Biochemist: The target is the HTH domain protein from Lachnoanaerobaculum saburreum: MYDKEGNKEGNKEGNKDVSYSDLNETQKVILQAIKNNPNITKREIQEKIGKGKTAVDRGISNLKEKGYIEHIGSNRTGYWKILR

The starting nanobody, numbered sequentially like the target, is: QVQLVESGGGLVQAGGSLRLSCAASGSTGFLEDMGWYRQAPGKQREVVATSNFLDITNYADSVKGRFTISRDNDKNTVDLQMNNLKPEDTADYYCRAYYSSSDRPEEDYWGQGTQVTVSS

Predicted structure:
Amino acid sequence: MYDKEGNKEGNKEGNKDVSYSDLNETQKVILQAIKNNPNITKREIQEKIGKGKTAVDRGISNLKEKGYIEHIGSNRTGYWKILR
Amino acid sequence: QVQLVESGGGLVQAGGSLRLSCAASGSTGFLEDMGWYRQAPGKQREVVATSNFLDITNYADSVKGRFTISRDNDKNTVDLQMNNLKPEDTADYYCRAYYSSSDRPEEDYWGQGTQVTVSS
């Protein structure tokens, strides 16, 4: 049921792998901010995680490329959808 | 360096409730997984409940439906609400925080523990 570190392999939402070890810290922090507030803007992410625009843009691009997130709707009224 | 401090343990009658709290302090940065483990006298430490950085939770079968883990990333805390307690829940309860990523070494932190005693 649990591995030797006490972690259980997740089986939610279609048997997705729950490992996030392919992400660096900034990418994980951005993904967390999006999970907590799917309507969060890039500016709000910058303020919340203490990173500049370039770092946040790059992190979001990486998350999109890796299939973790997608933006739905317009820049002002849209939201983030977590895909994995 | 991360330091984990548990609180909320004590003596409670069977059927009662307790809420454990764990606060992470120090150079906490990002904490990926947090959770609660327990060890009864003469037994191996076992996982009770875990919550990852996206609030995906897992519970030991023996506590499902009775215990609820919750995490506050702004306060760096993880709490365990324990309802309908049974004598077999008597144990030392330990907070754990775990970090793993592509860009820095794994980190594994444990608290000193808080004792829960459930009397019949």

Structural biologist: Every structure and effect here is a prediction, and none rests on a binding measurement.

Biochemist: What happens with glutamine in place of the binder's Phe53 and tryptophan in place of Asn58, both in CDR2?

Structural biologist: Predicted binding is greatly reduced. Phe53 originally lies against the target's Tyr20, Lys28 and Leu31, with a backbone hydrogen bond to Gln32, while Asn58 touches the target's Lys8. The mutant has no reliable placement. Glutamine may be too polar for that patch, but either mutation could be responsible.

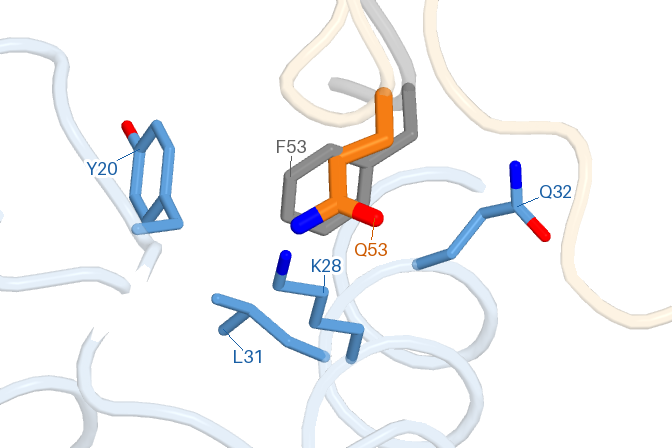
Glutamine in place of Phe53, overlaid on the earlier pose near target Tyr20, Lys28, Leu31 and Gln32, with the old side chain gray, the new orange and target residues blue. Each close-up shows one of several predicted models, with close polar atoms joined by dashes; a bond that most other predictions lack is treated as absent in the text.

Biochemist: And valine in place of Asn52, also in CDR2?

Structural biologist: The calculation strongly disfavors it. Asn52 only grazes the target's Tyr20, yet with valine the docking becomes uncertain. So faint a contact doesn't explain that.

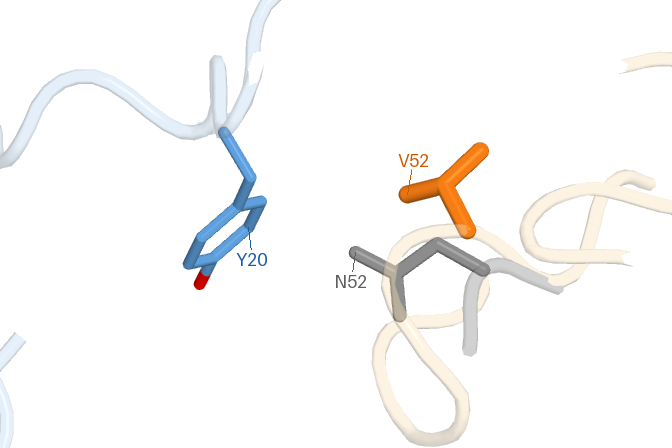
Valine in place of Asn52, overlaid near target Tyr20.

Biochemist: What about isoleucine in place of Phe30 in CDR1, with leucine in place of Ser102 in CDR3?

Structural biologist: That is a far poorer predicted binder, with no dependable pose. Phe30 normally covers the target's Glu25, Lys28 and Val29, and Ser102 hydrogen-bonds to the target backbone at Leu23 and Asn24. The effects of changing each can't be separated.

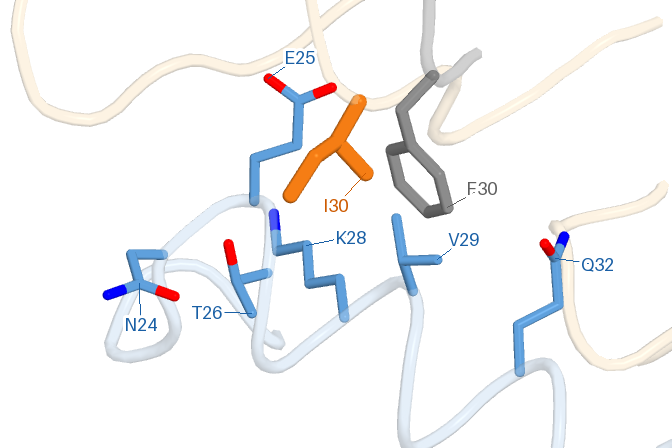
Isoleucine in place of Phe30, overlaid near target Glu25, Lys28 and Val29.

Biochemist: Take phenylalanine in place of Tyr59 in CDR2, and tyrosine in place of Arg96 in CDR3.

Structural biologist: The pair is predicted to be highly deleterious. Tyr59 has no lasting contact and Arg96 merely brushes the target's Gly6 and Asn7, so the contacts don't say why the complex becomes ill-defined.

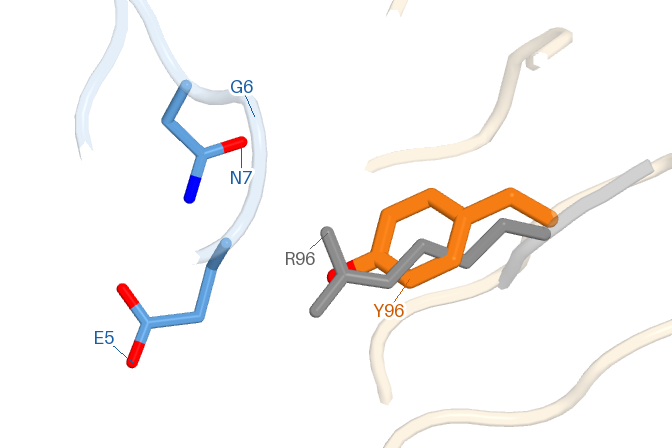
Tyrosine in place of Arg96, overlaid near target Glu5, Gly6 and Asn7.

Biochemist: How does arginine fare in place of Gly29, in CDR1?

Structural biologist: Predicted binding falls sharply. Gly29 sits at the fringe of the target's Glu25. Arginine could in principle pair with that acid, but no trustworthy arrangement emerges.

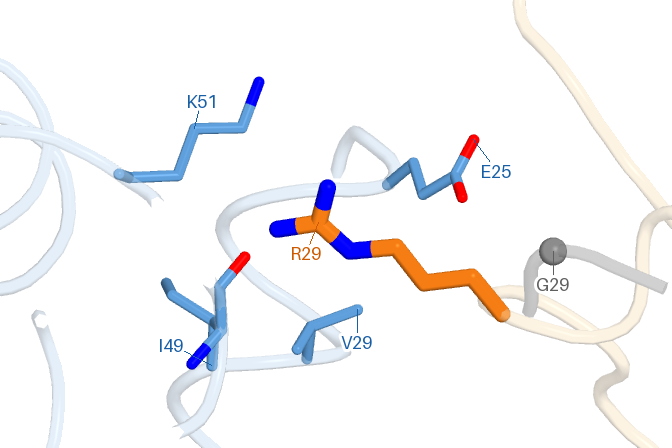
Arginine in place of Gly29, overlaid near target Glu25, Val29, Ile49 and Lys51.

Biochemist: Suppose we have leucine in place of Phe30, and isoleucine in place of Ser100 in CDR3.

Structural biologist: This mutant is heavily disfavored by the calculation and can't be placed with confidence. Leucine lacks the flat ring that spans the target's Glu25, Lys28 and Val29. Branched isoleucine might also disturb Ser100's backbone hydrogen bond to the target's Lys28.

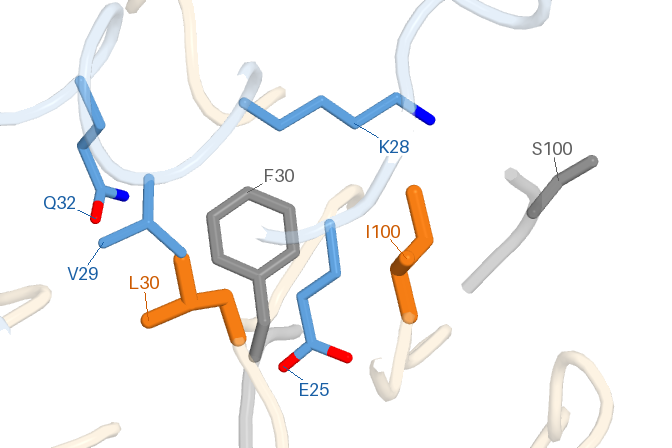
Leucine in place of Phe30 and isoleucine in place of Ser100, overlaid near target Glu25, Lys28 and Val29.

Biochemist: And glutamine in place of Ser100, with aspartate in place of Ser101?

Structural biologist: Predicted binding is much reduced, and the pose is unresolved. Beside Ser100's bond to Lys28, Ser101 lightly meets the target's Ser21, Leu23, Glu25 and Lys28. Larger side chains may fit poorly in this stretch.

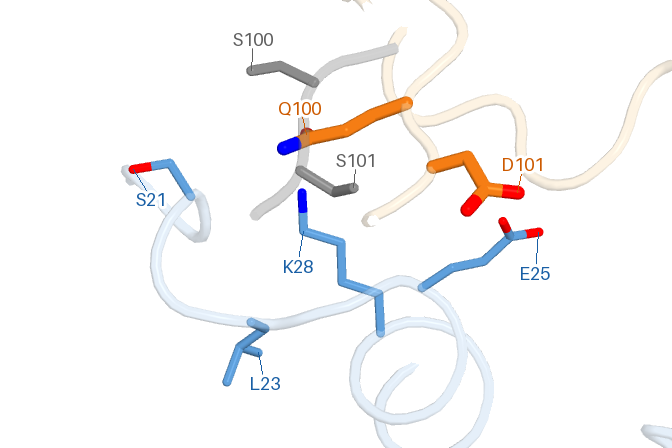
Glutamine in place of Ser100 and aspartate in place of Ser101, overlaid near target Ser21, Leu23, Glu25 and Lys28.

Biochemist: What of phenylalanine in place of Ser101 and methionine in place of Asp103?

Structural biologist: The calculation disfavors them by a wide margin and finds no convincing complex. Asp103 rests against the target's Asn24 and hydrogen-bonds to the backbone of Glu25. Two hydrophobic side chains plausibly suit this polar surface badly.

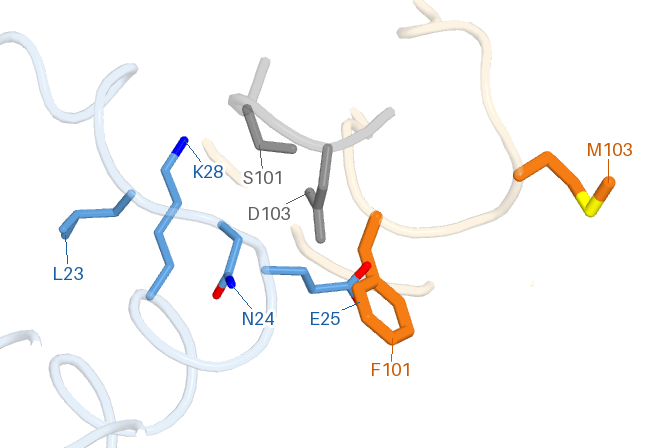
Phenylalanine in place of Ser101 and methionine in place of Asp103, overlaid near target Asn24, Glu25 and Lys28.

Biochemist: In CDR2, what does glutamine do in place of Leu54?

Structural biologist: It gives a much poorer predicted binder, whose position is uncertain. Leu54 nestles against the target's Tyr20, Leu31 and Lys35, and its backbone bonds to that lysine. An amide is probably a poor substitute among these largely nonpolar contacts.

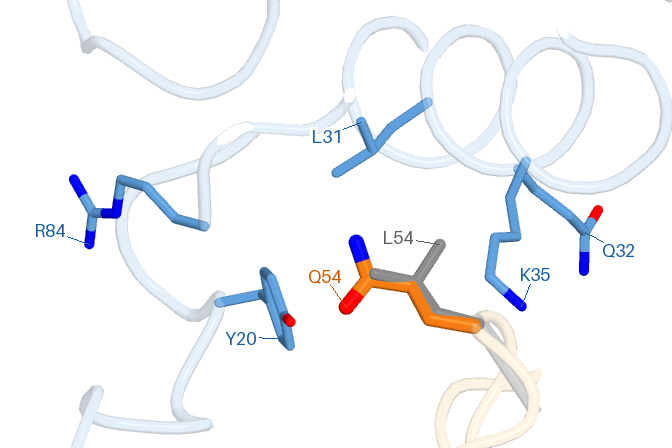
Glutamine in place of Leu54, overlaid near target Tyr20, Leu31 and Lys35.

Biochemist: And methionine in place of Phe53, with proline in place of Ile56?

Structural biologist: Together they are predicted to be severely deleterious, leaving no credible pose. Methionine is hydrophobic but offers no ring to the target's Tyr20, Lys28 and Leu31. Ile56 only skims Tyr20, though proline could distort the loop.

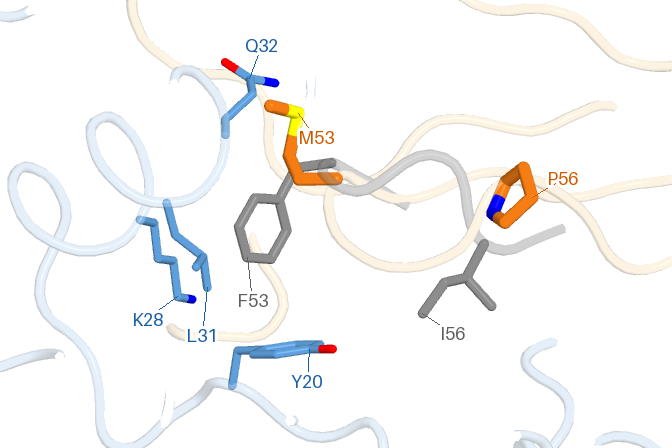
Methionine in place of Phe53 and proline in place of Ile56, overlaid near target Tyr20, Lys28 and Leu31.

Biochemist: In CDR3, consider arginine in place of Tyr98 and asparagine in place of Ser102.

Structural biologist: Predicted binding is improved, making this the best design so far, and both mutations carry forward. Neither residue at position 98 holds a contact. Where Ser102 bonds to the target backbone at Leu23 and Asn24, Asn102 bonds to it at Glu25. The binder moves, and its Asp55 gains a salt bridge with the target's Lys35. Neither mutation can take the credit alone.

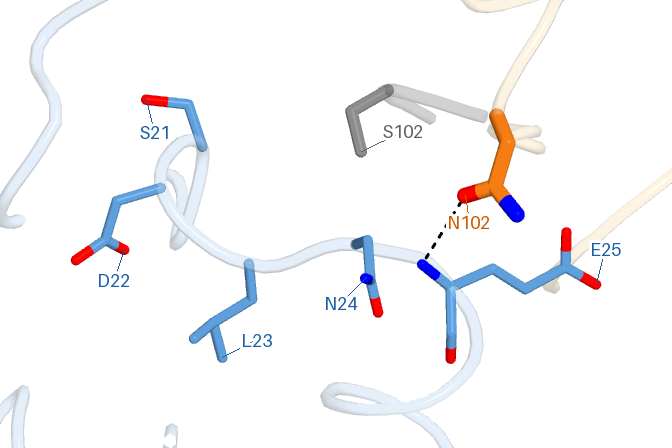
Asparagine in place of Ser102, beside target Leu23, Asn24 and Glu25.

Biochemist: On that background, how about phenylalanine in place of Leu54?

Structural biologist: The calculation strongly disfavors it, and the docking turns unreliable. Leucine still touches the target's Tyr20, Leu31 and Lys35 beforehand. Since both glutamine and phenylalanine fare badly, the site seems to need leucine's shape as well as its hydrophobicity.

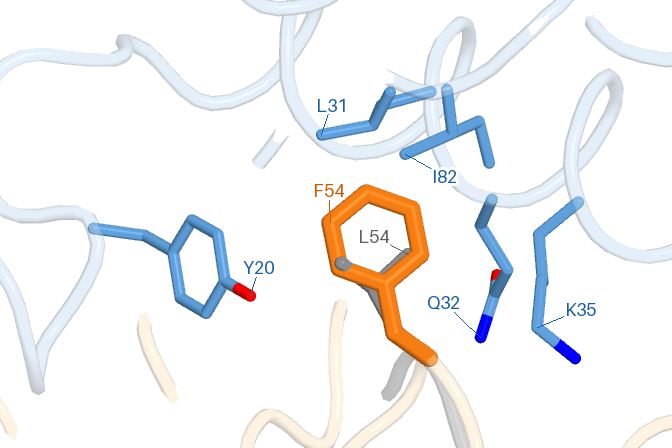
Phenylalanine in place of Leu54, overlaid near target Tyr20, Leu31 and Lys35.

Biochemist: And valine in place of Ile56?

Structural biologist: That is predicted to be about neutral, so isoleucine stays. The binder adjusts its position and the faint contact with the target's Tyr20 disappears, which suggests it contributes little.

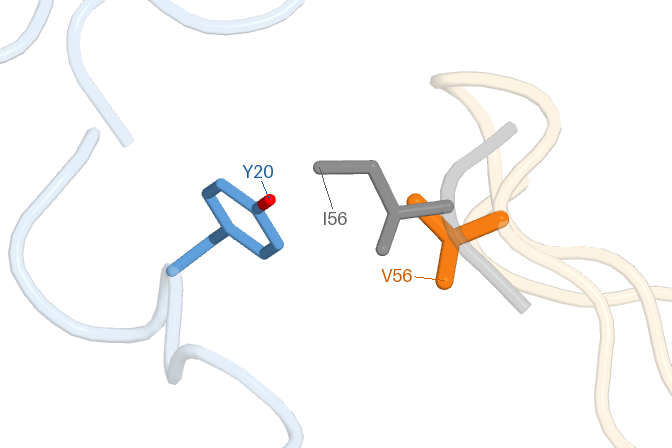
Valine in place of Ile56, near target Tyr20.

Biochemist: What happens with leucine in place of Gly29?

Structural biologist: It is a far better predicted binder and becomes the best design so far. Glycine grazes the target's Glu25, whereas leucine has no persistent contact. As the binder resettles, its Tyr99 lies against and hydrogen-bonds to Glu25, and Ser100 regains its backbone bond to Lys28, while Asn102 loses its bond to the Glu25 backbone. The benefit looks indirect, perhaps through the shape of CDR1. Arginine's very different result, on the starting design, suggests that simply replacing glycine isn't enough.

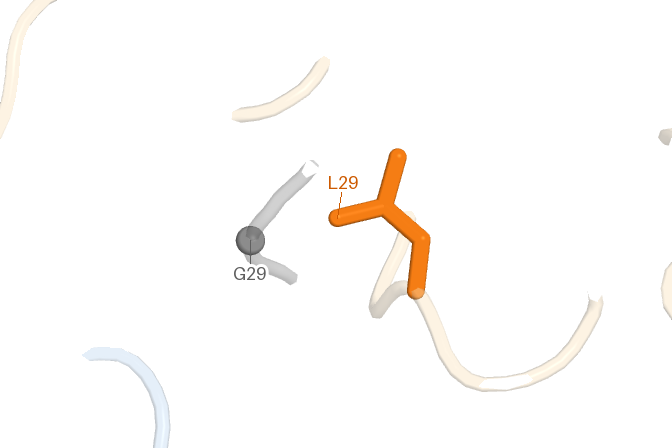
Leucine in place of Gly29, with the old binder overlaid on the new pose and no target residue close enough to draw.

Biochemist: With Leu29 kept, what about arginine in place of Tyr99 and histidine in place of Ser101?

Structural biologist: Predicted binding drops steeply. Tyr99 and Ser101 both touch and hydrogen-bond to the target's Glu25, and Ser101 also meets Asn24. Arg99 makes no stable contact despite its complementary charge, and His101 hardly reaches Glu25. In the altered pose, Ser100 lets go of the target's Lys28 and Asn102 of Asp22, so CDR3 appears to loosen as a whole.

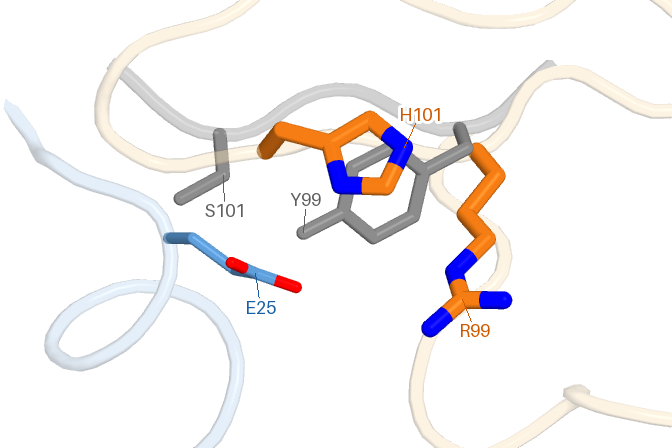
Arginine in place of Tyr99 and histidine in place of Ser101 near target Glu25, with the old binder overlaid on the new pose.

Biochemist: And isoleucine in place of Thr50, in CDR2?

Structural biologist: Predicted binding is essentially unchanged, and Thr50 remains. Threonine has no regular partner, while isoleucine reaches the target's Tyr2. With some repositioning, the binder's Asp33 and Tyr37 hydrogen-bond to the target's Tyr2 and Gly6, respectively. But Phe53 loses its packing against Gln32, and Tyr99 against Glu25, so gains and losses may cancel.

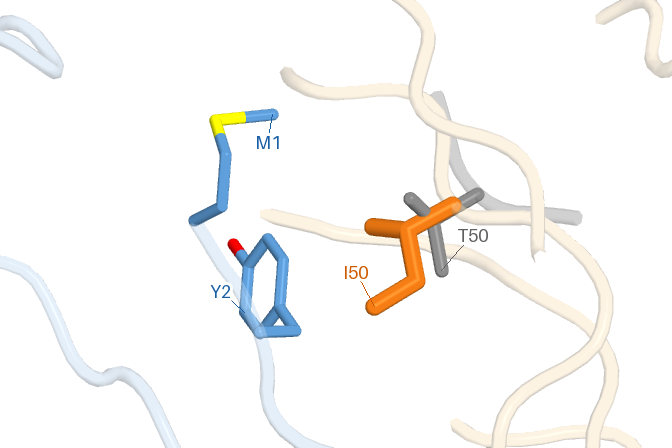
Isoleucine in place of Thr50, beside target Met1 and Tyr2.

Biochemist: How do asparagine in place of Phe30 and glutamine in place of Tyr59 fare?

Structural biologist: They are strongly disfavored by the calculation. The binder docks differently, with neither new residue engaging the target. Tyr59 only brushes the target's Glu9, so losing the ring against Glu25, Lys28 and Val29 is the likelier cause, though it isn't isolated.

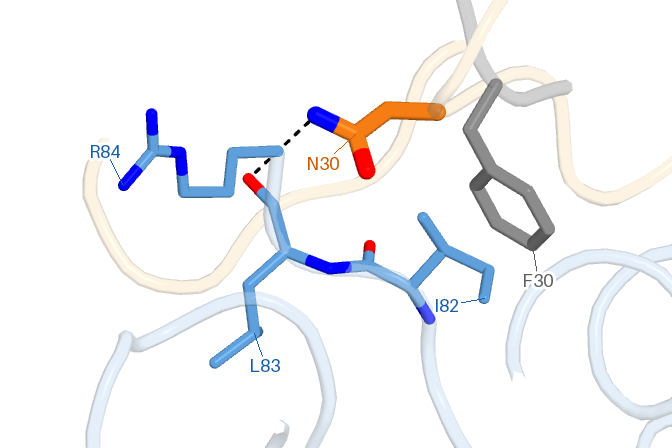
Asparagine in place of Phe30 near target Ile82, Leu83 and Arg84, with the old binder overlaid on the new pose.

Biochemist: What about tryptophan in place of Phe30?

Structural biologist: It is predicted to be deleterious, so Phe30 stays. Tryptophan keeps the same packing partners and adds a hydrogen bond to the target's Gln32, while Leu54 gains contacts with Gln32 and Lys35. However, the binder is displaced: framework Asn73 loses its hold on Gln32, and Asp74 its salt bridge to the target's Lys48. The larger ring may cost more than it adds.

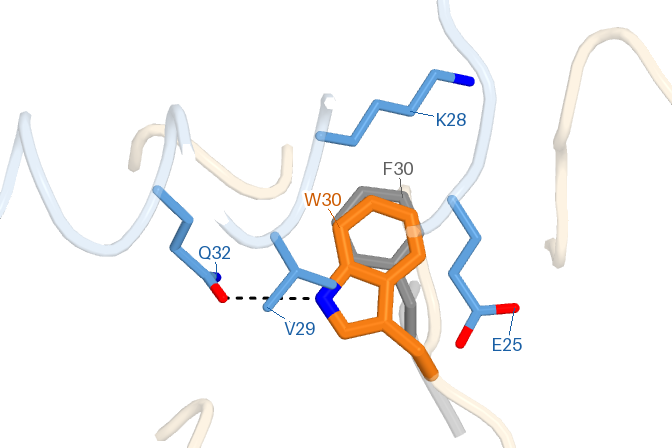
Tryptophan in place of Phe30, beside target Glu25, Lys28, Val29 and Gln32.

Biochemist: And histidine in place of Ser100?

Structural biologist: Predicted binding is reduced. The backbone bond to the target's Lys28 survives, and after some movement the binder's Asp103 engages Asn24 and Glu25, while Arg104 forms a salt bridge with Glu25. Yet Ser101 loses its grip on Glu25, and Phe53 its packing against Gln32. A small residue seems to seat the loop better.

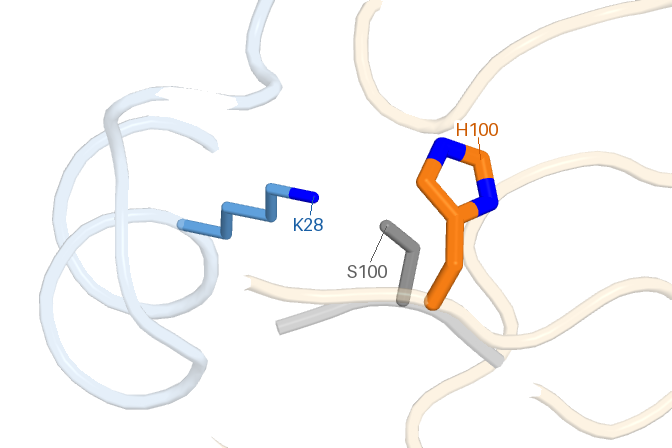
Histidine in place of Ser100, beside target Lys28.

Biochemist: Which design is best overall?

Structural biologist: The one with leucine in place of Gly29, arginine in place of Tyr98 and asparagine in place of Ser102. It is a far better predicted binder than the start, with a confidently modelled interface.

Its sequence is: QVQLVESGGGLVQAGGSLRLSCAASGSTLFLEDMGWYRQAPGKQREVVATSNFLDITNYADSVKGRFTISRDNDKNTVDLQMNNLKPEDTADYYCRARYSSNDRPEEDYWGQGTQVTVSS

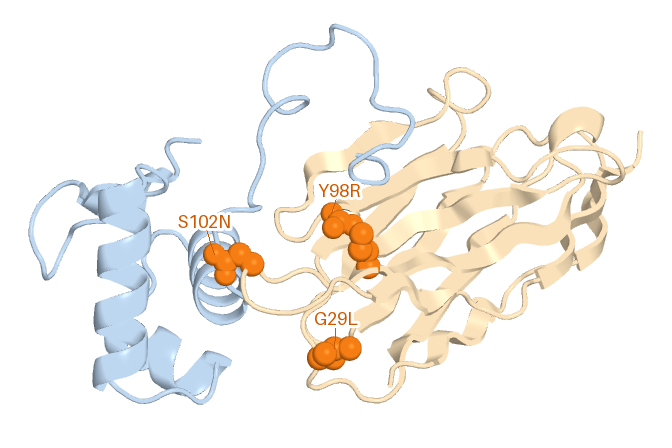
The final complex, with the target pale blue, the binder pale orange and side chains that differ from the start as orange spheres.

Biochemist: So what does this target want from a binder?

Structural biologist: The predictions favor Phe30 against the target's Glu25, Lys28 and Val29, with Phe53 and Leu54 covering its Tyr20 and Leu31. In CDR3 they favor Tyr99 on the target's Glu25, small serines at 100 and 101, and Asn102 hydrogen-bonding to the backbone from Asp22 to Asn24. The binder's Glu32, Asp74 and Arg96 form salt bridges with the target's Lys28, Lys48 and Asp3, respectively, and Asn73 bonds to Gln32. Leu29 is favored without a lasting contact, as is Arg98 in combination with Asn102.

They disfavor a larger ring at 30, glutamine or phenylalanine at 54, valine at 52, arginine at 29 and added bulk at 100. Replacing Phe53, Tyr99 or Ser101 also looks risky, although that evidence comes only from paired mutations.